User: What surface of the target does this minibinder cover? The target is an acyltransferase from a Lentisphaerota bacterium.

Target sequence: MKLYPALFKSCGRKVVFGKNITIRHPHKIVLGDGVVLDDGCMVDAKGTSNAGIVLGERVYVGRNTLIYCKNGDIEIGDNVSISANCILFSSNRLTMKPNSVVASFVYVLSGGEYDLEDATPLAFQAGTCTQGPLEIGEDCWLGAGVKVLDGGTIGERSVIGAGAVVNRPVPANSIAVGVPARVVKTRKPAE

Starting binder: DDDDVEVNMDFFDEELDEEEKEFEEYIVKLLKEVKKIEDDELYSKLFRAVINLYKAFREYKKSR

This is the structural model for those sequences.
């Protein structure tokens, strides 16, 4: 028996850890077969009653990428590739469906909102308001520097141009660019 | 209370002598029992205690 697989809720075969990987709350983390955590990553499933973080089979997490919760859940589907210096955060539910490709410096925020109708100063609020679960569909391409904000669900096979800010749902089979992101072209649906 | 348990995975790249391997086996057994606990608060406290025990043993071995 080896110690480090026992740390996780479940740990698949052929998981690769780069150097200086930091794990917090590993008992709420599932690592699928063939997961790669490249150098400097942090995975933190913090919460009291959340299920935590699931990385599907063959998920690649690039250098210095942070994947973390605050009483939320994150599920990354099989064969997703996440490049360097990304931040994926959930205080609610974040789902990324299989086969999606995330370029460097992408920020995905599920939850993490403050209540602007509440007079309580923002620093004293929990910062966990949300518009509900955020889903990034199957076979999406998020360009470098994209920000996906709470409520910015992205339909399958959509492409988000580099540097775009997604603050509203993007339909499936769409190419969206800009700040805020707007659909500029539709893709031919898969057969 | 913040019950964070932080583990740097480099810690597991080190070669272990036979005493360290035997101790690790006991830690694995303890972790398996702790995983059966349904109360999240108790689970977190005991998980942290077991990990801290393992870390303390490894630090003691390094100081020799």
């Amino acid at each position: 028996m080896k110690l480090y697989p026992a740390l996780f809720k479940s740990c698949g075969r052929k998981v690769v850890f780069g150097k200086n990987i930091t794990i917090r709350h590993p008992h709420k983390i599932v690592l699928g077969d063939g997961v790669v955590l490249d150098d400097g990553c942090m995975v933190d499933a913090k919460g009291t009653s959340n299920a935590g973080i699931v990385l599907g089979e063959r998920v690649y997490v690039g250098r210095n990428t942070l994947i973390y919760c605050k009483n939320g859940d994150i599920e990354i589907g099989d064969n997703v590739s996440i490049s360097a210096n990304c931040i994926l955060f959930s205080s609610n539910r974040l789902t990324m469906k299989p086969n999606s490709v995330v370029a460097s410096f992408v920020y995905v925020l599920s939850g993490g909102e403050y209540d602007l109708e509440d007079a309580t100063p923002l620093a004293f609020q929990a910062g966990t308001c949300t518009q509900g679960p955020l889903e990034i569909g199957e076979d999406c391409w998020l360009g470098a520097g994209v920000k996906v904000l709470d409520g910015g669900t992205i339909g399958e096979r959509s492409v988000i141009g580099a540097g775009a800010v997604v603050n509203r749902p993007v339909p499936a089979n769409s190419i969206a660019v800009g700040v805020p992101a707007r659909v500029v072209k539709t893709r031919k649906p898969a057969e | 209370d913040d019950d964070d348990v932080e583990v740097n995975m480099d810690f597991f790249d080190e070669e272990l002598d036979e005493e360290e391997k035997e101790f690790e086996e006991y830690i694995v057994k303890l972790l398996k029992e702790v995983k059966k606990i349904e109360d999240d608060e108790l689970y977190s406290k005991l998980f942290r205690a077991v990990i801290n025990l393992y870390k303390a043993f490894r630090e003691y071995k390094k100081s020799r």

Model: It covers a patch near the target's N-terminus: a short helix bearing Leu3, Tyr4, Ala6 and Leu7, a strand from Thr22 to Arg24, and loops carrying Asn20, His25, Pro26 and His27. The binder lays a strand alongside the target's, while its two helices and a loop gather around the hydrophobic side chains. Every structure and outcome here is computed, and none is measured. Each step alters the reference, meaning the best binder so far.

User: What does serine 44 to threonine do?

Model: Ser44, in the binder's second helix, grazes the target's His27. Predicted affinity is essentially unchanged, so serine stays. Threonine rests against His27 and hydrogen-bonds to it, but an added contact need not bring a net gain.

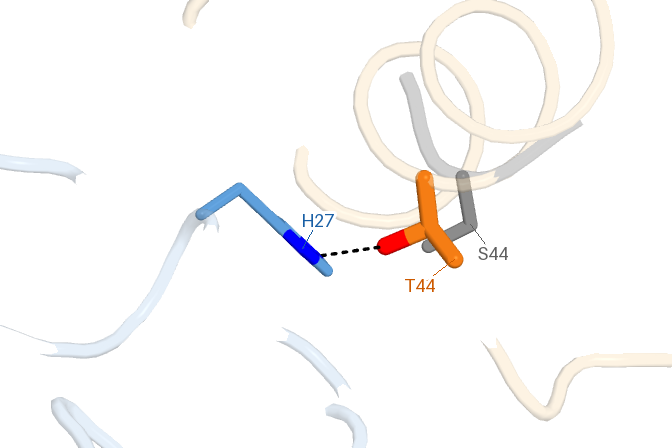
Serine 44 to threonine beside the target's His27, with the old side chain gray, the new one orange and target residues blue. Each close-up shows one of several predicted models, with close polar atoms joined by dashes; the discussion ignores those that don't recur across predictions.

User: And its neighbour, tyrosine 43 to leucine?

Model: The binder's Tyr43 lies against the target's His27. The modelled interaction gets stronger, and this becomes the reference. Leucine keeps the same partner, so the contacts don't explain the gain; a smaller nonpolar side chain may simply fit more comfortably.

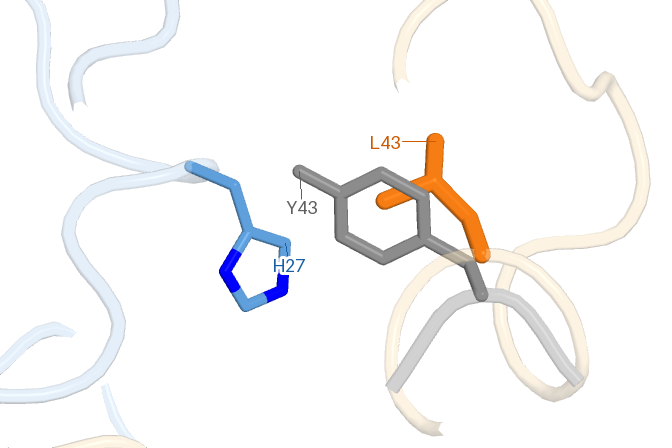
Tyrosine 43 to leucine, with the target's His27.

User: What about phenylalanine 12 to tyrosine?

Model: Phe12, in a binder loop, nestles among the target's Leu3, Tyr4 and Leu7. Predicted affinity decreases sharply, and phenylalanine is kept. Tyrosine contacts Tyr4, including through a backbone hydrogen bond, but leaves both leucines. Farther off, the binder's Asp4 loses its salt bridge to the target's Lys46. The hydroxyl probably suits this greasy spot poorly and shifts the loop.

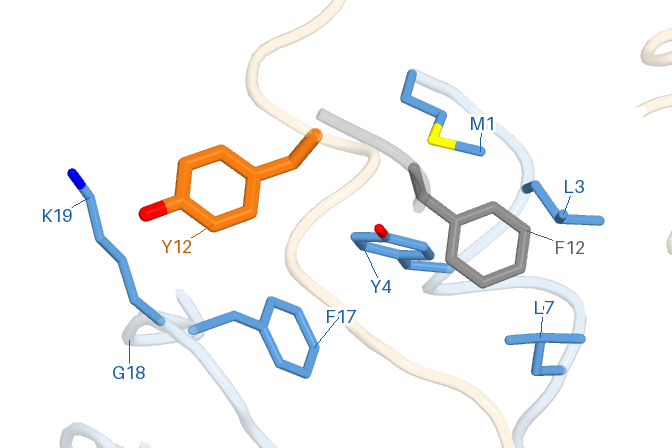
Phenylalanine 12 to tyrosine, with the target's Leu3, Tyr4, Leu7 and nearby residues.

User: How does aspartate 10 to asparagine fare?

Model: In the same binder loop, Asp10 touches the target's Lys19 and hydrogen-bonds to the backbone of Asn20. The variant ranks far worse and is dropped. Asparagine gives up both interactions and only brushes the target's Tyr4. The shapes are similar, so the negative charge likely matters, both for accepting that bond and for sitting beside a lysine.

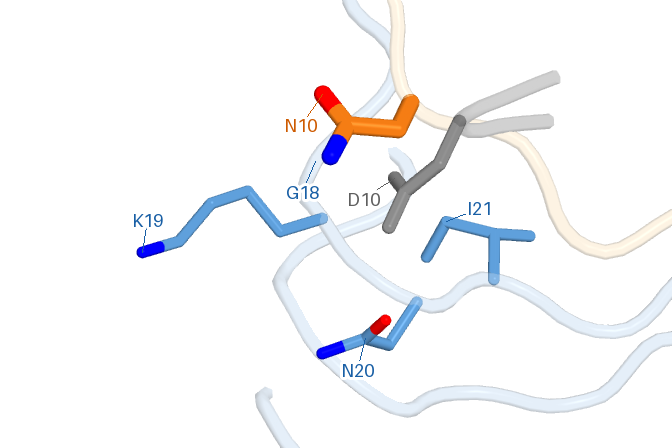
Aspartate 10 to asparagine, with target residues Gly18 to Ile21.

User: What happens with glutamate 24 to arginine?

Model: Glu24, in the binder's first helix, leans on the target's Leu3. The result is a predicted loss, so the reference stands. Arginine keeps Leu3 and hydrogen-bonds to the backbone of the target's Met1, but the binder's Asn8 and Phe12 lose the target's Asn20 and Tyr4, respectively. Positive charge may be unwelcome near the target's Lys2 and amino terminus.

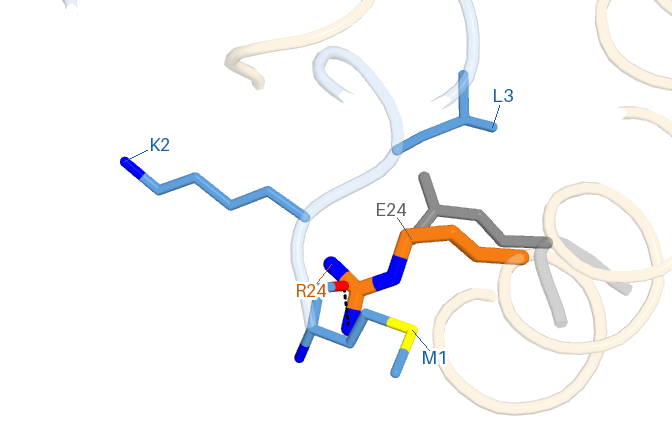
Glutamate 24 to arginine, with the target's Met1, Lys2 and Leu3.

User: Suppose we combine valine 5 to serine, glutamate 24 to methionine, isoleucine 27 to tryptophan and phenylalanine 47 to aspartate?

Model: The binder's Val5 pairs its backbone with the target's His25 and touches Pro26. Binder residues Glu24 and Ile27 meet the target's Leu3, while Phe47 covers its Leu7, Pro26 and His27. The modelled interface deteriorates badly, and the set is discarded. Serine loses the backbone bond, methionine stays on Leu3, tryptophan moves to Leu7, and aspartate retains only His27. Putting a charge on a hydrophobic patch is a plausible cause, though no substitution is isolated.

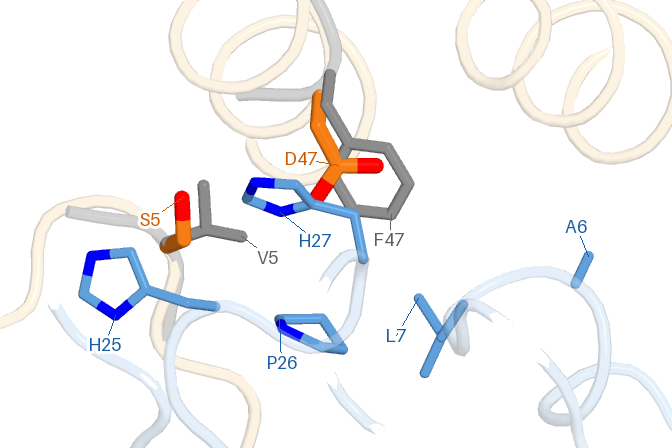
Valine 5 to serine and phenylalanine 47 to aspartate, with the target's Leu7, His25, Pro26 and His27.

User: And valine 5 to isoleucine?

Model: Again the binder's Val5 starts out bonded to the target's His25 backbone and touching Pro26. Predicted affinity increases, giving a new reference. Isoleucine preserves the bond and settles against His25 itself. It probably offers more nonpolar surface while keeping the branched shape that favors an extended backbone.

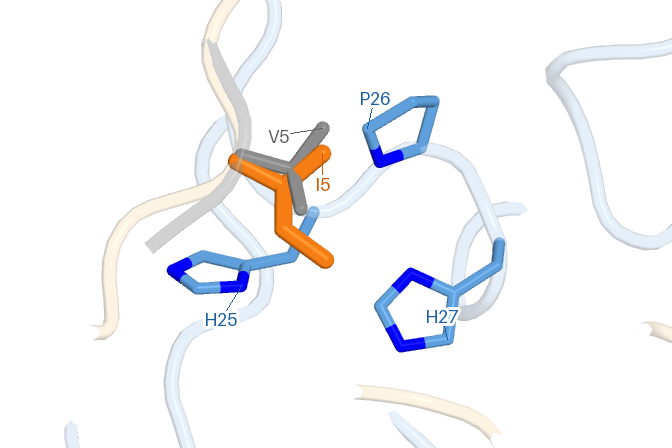
Valine 5 to isoleucine, with the target's His25, Pro26 and His27.

User: What does aspartate 40 to glutamate change?

Model: Asp40, in the binder's second helix, skims the target's Thr48 and Ser49. The ranking hardly moves, and aspartate remains. Glutamate finds no lasting partner, suggesting that this rim position contributes little.

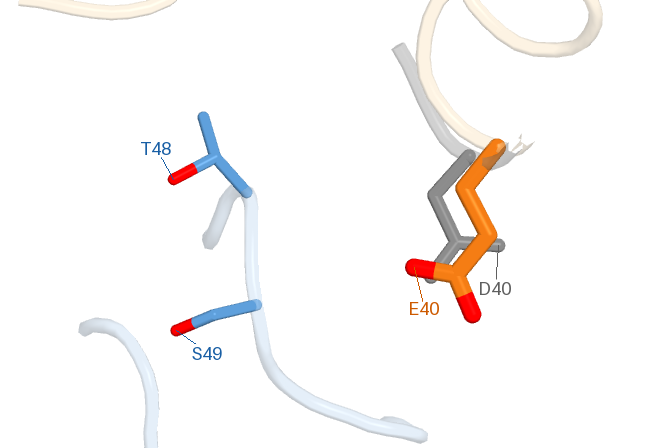
Aspartate 40 to glutamate, with the target's Thr48 and Ser49.

User: How about glutamate 6 to glutamine, aspartate 10 to glycine, leucine 43 to glutamine and tyrosine 54 to phenylalanine together?

Model: The binder's Glu6 lies across the target's Thr22 and forms a salt bridge with Arg24. Binder residues Asp10, Leu43 and Tyr54 engage the target's Lys19 and Asn20, His27, and Leu3, respectively. There is a large predicted loss, so none is kept. The salt bridge becomes a hydrogen bond, glycine loses the Asn20 bond, Gln43 scarcely reaches His27, and phenylalanine stays on Leu3. Removing Asp10 is suspect given the asparagine result, but the others may share the blame.

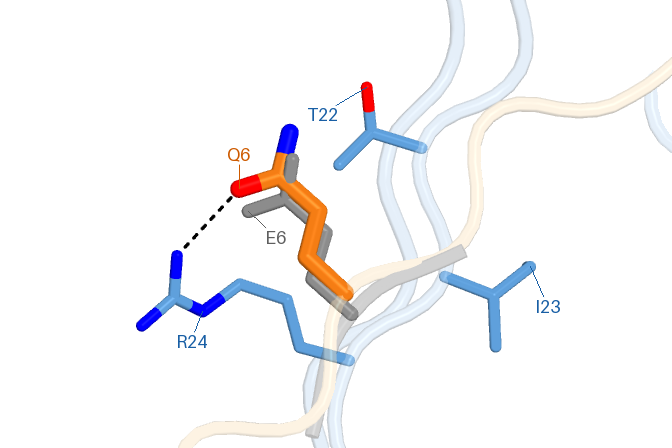
Glutamate 6 to glutamine, with the target's Thr22, Ile23 and Arg24.

User: What about lysine 32 to glutamate?

Model: Lys32, in the binder's first helix, has no consistent contact with the target. Predicted affinity holds level, and the reference is unchanged. Glutamate only grazes the target's Ala6, so the position is probably too peripheral for its charge to matter much.

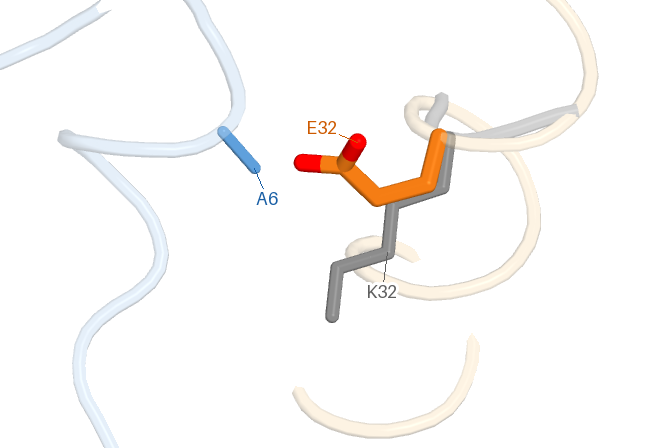
Lysine 32 to glutamate, with the target's Ala6.

User: And aspartate 4 to alanine?

Model: Asp4, near the binder's N-terminus, hydrogen-bonds to the target's His25 and pairs with Lys46. The modelled interaction gets weaker, so aspartate stays. Alanine can form neither link and just brushes His25, which suggests the carboxylate helps fasten this end.

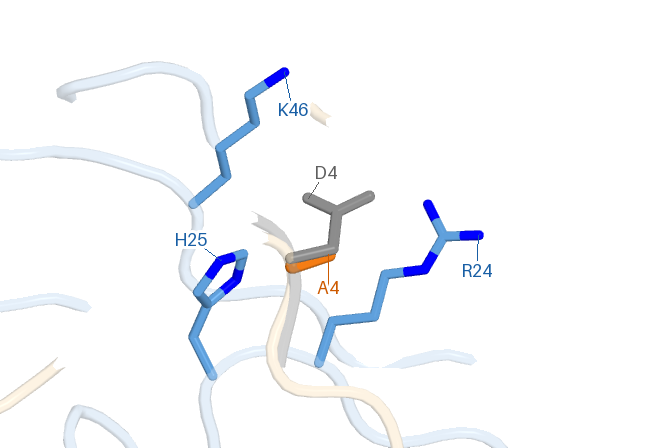
Aspartate 4 to alanine, with the target's Arg24, His25 and Lys46.

User: What comes of aspartate 4 to glycine, isoleucine 5 to tyrosine, glutamate 24 to arginine and leucine 31 to proline?

Model: The binder's Asp4 and Ile5 both hold the target's His25, with Asp4 also reaching Lys46. Its Glu24 and Leu31 touch the target's Leu3 and Ala6, respectively. This variant ranks far worse and is set aside. Its placement is too uncertain to describe new contacts. Proline may disrupt the binder's first helix, while losing Asp4 and introducing Arg24 in the binder were each unfavorable alone.

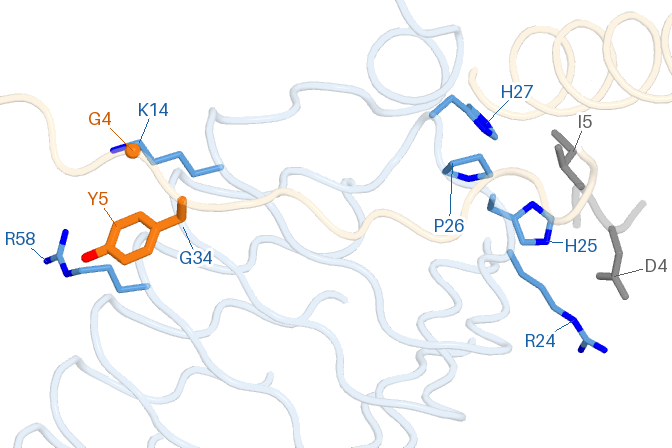
Isoleucine 5 to tyrosine and aspartate 4 to glycine, laid onto the earlier design's pose, near the target's Arg24, His25, Pro26 and His27.

User: How does isoleucine 27 to alanine do?

Model: Ile27, in the binder's first helix, presses against the target's Leu3. Predicted affinity decreases, and isoleucine is retained. Alanine hardly reaches the leucine. The binder's Leu31 picks up that contact, but apparently cannot make up for the missing bulk.

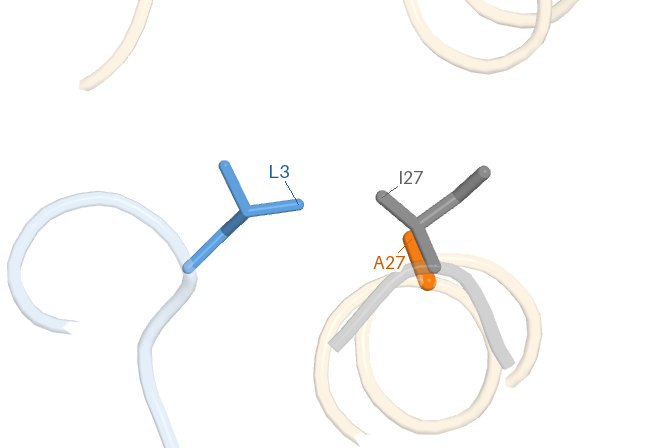
Isoleucine 27 to alanine, with the target's Leu3.

User: What about lysine 21 to glutamate, glutamate 24 to alanine, lysine 32 to glutamate and aspartate 40 to glutamate?

Model: In the binder's helices, Lys21 and Lys32 lack regular partners, Glu24 touches the target's Leu3, and Asp40 skims its Thr48 and Ser49. The modelled interface improves, and all four enter the reference. The new contacts are faint: in the same order as your substitutions, they are with the target's Met1, Met1 and Leu3, Ala6, and Lys28 and Thr48. The changes at 32 and 40 were neutral alone, pointing to 21, 24 or the combination. A more negative binder may suit this lysine-bearing surface.

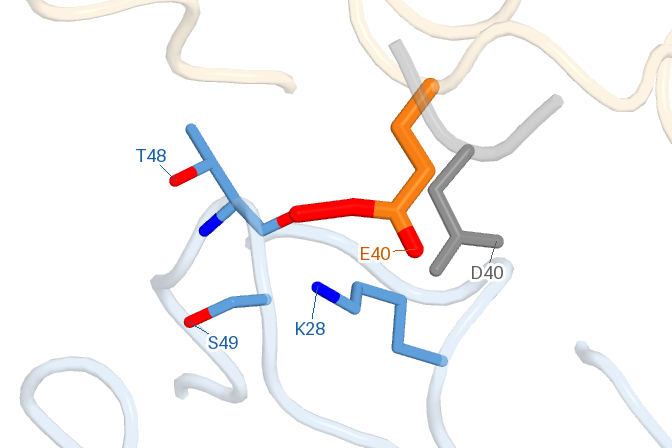
Aspartate 40 to glutamate, with the target's Lys28, Thr48 and Ser49.

User: Then glutamate 40 to serine?

Model: The binder's Glu40 lightly touches the target's Lys28 and Thr48. The two designs rank about equally, so glutamate stays. Serine just grazes Thr48, and the binder's Asp13 gains a salt bridge to the target's Lys2. Position 40 again looks tolerant.

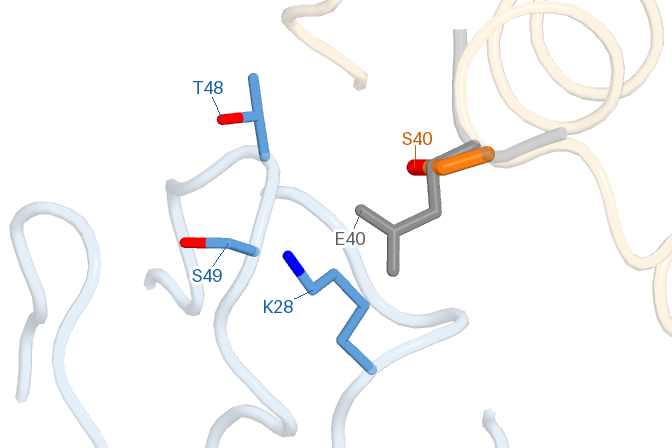
Glutamate 40 to serine, with the target's Lys28, Thr48 and Ser49.

User: What follows from glutamate 15 to aspartate, valine 28 to isoleucine, asparagine 52 to arginine and arginine 58 to lysine?

Model: Of these binder residues, only Val28, in the first helix, steadily contacts the target, at Met1, Leu3 and Ala6. Together they bring a predicted gain and are carried forward. Isoleucine covers Leu3 and Ala6, aspartate edges toward the target's Lys2, and positions 52 and 58 stay out of contact. The binder's Asp13 now pairs with Lys2 and touches the target's Tyr4. Snugger packing or a better-placed loop could explain it, but the credit cannot be divided.

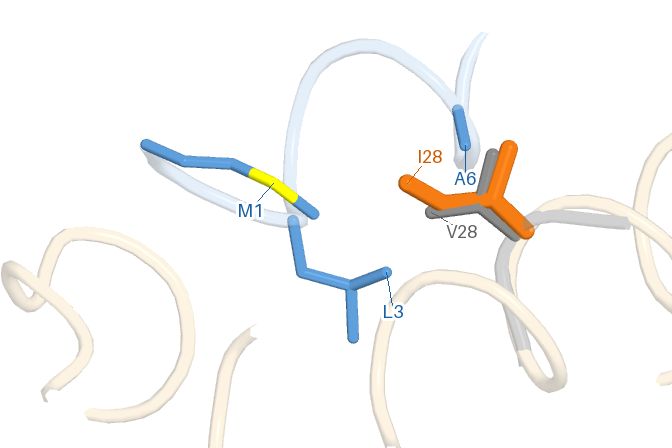
Valine 28 to isoleucine, with the target's Met1, Leu3 and Ala6.

User: And isoleucine 5 to serine?

Model: The binder's Ile5 bonds to the target's His25 backbone and now rests on Pro26 and His27. The modelled interaction gets weaker, so isoleucine remains. Serine keeps the backbone bond but loses the side-chain packing, implying that nonpolar bulk matters here, as the gain over valine suggested.

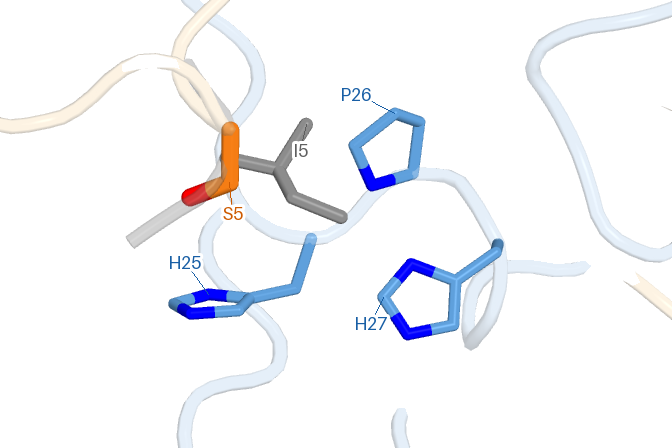
Isoleucine 5 to serine, with the target's His25, Pro26 and His27.

User: Which design ranks highest overall?

Model: The reference from the step that introduced Ile28 into the binder. It ranks far better than the start, and its interface is predicted with confidence.

Final binder: DDDDIEVNMDFFDEDLDEEEEEFAEYIIKLLEEVKKIEDEELLSKLFRAVIRLYKAFKEYKKSR

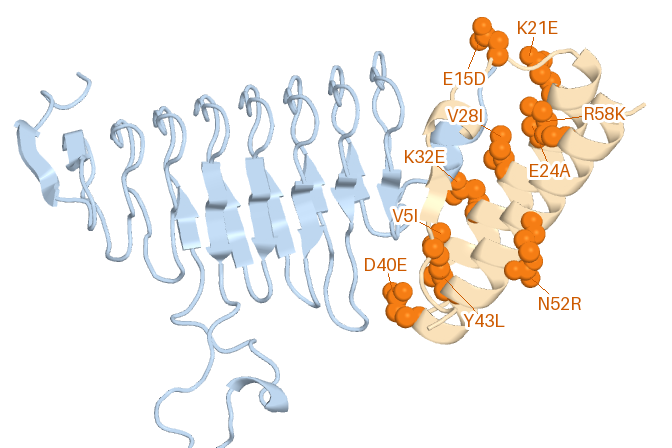
The final complex, with the target pale blue, the binder pale orange and side chains that differ from the start as orange spheres.

User: So what does this target want from a binder?

Model: The predictions favor backbone pairing from binder positions 5, 7 and 9 to the target's His25, Ile23 and Ile21, with a branched hydrophobic side chain at 5. The target's short helix is covered by the binder's Met9, Phe12, Ile27, Ile28, Leu31, Phe47 and Tyr54, though only 12 and 27 among them were varied alone. Against the target's His27, leucine is preferred to tyrosine at binder position 43.

Around this core, the predictions favor acidic binder residues: Asp4 for the target's His25 and Lys46, Asp10 for its Asn20 backbone and, less certainly, Glu6 and Asp13 for its Arg24 and Lys2. Binder positions 32, 40 and 44 tolerate the changes tried. They argue against tyrosine at 12, arginine at 24, small side chains at 5 or 27, and removing the charge at 4 or 10.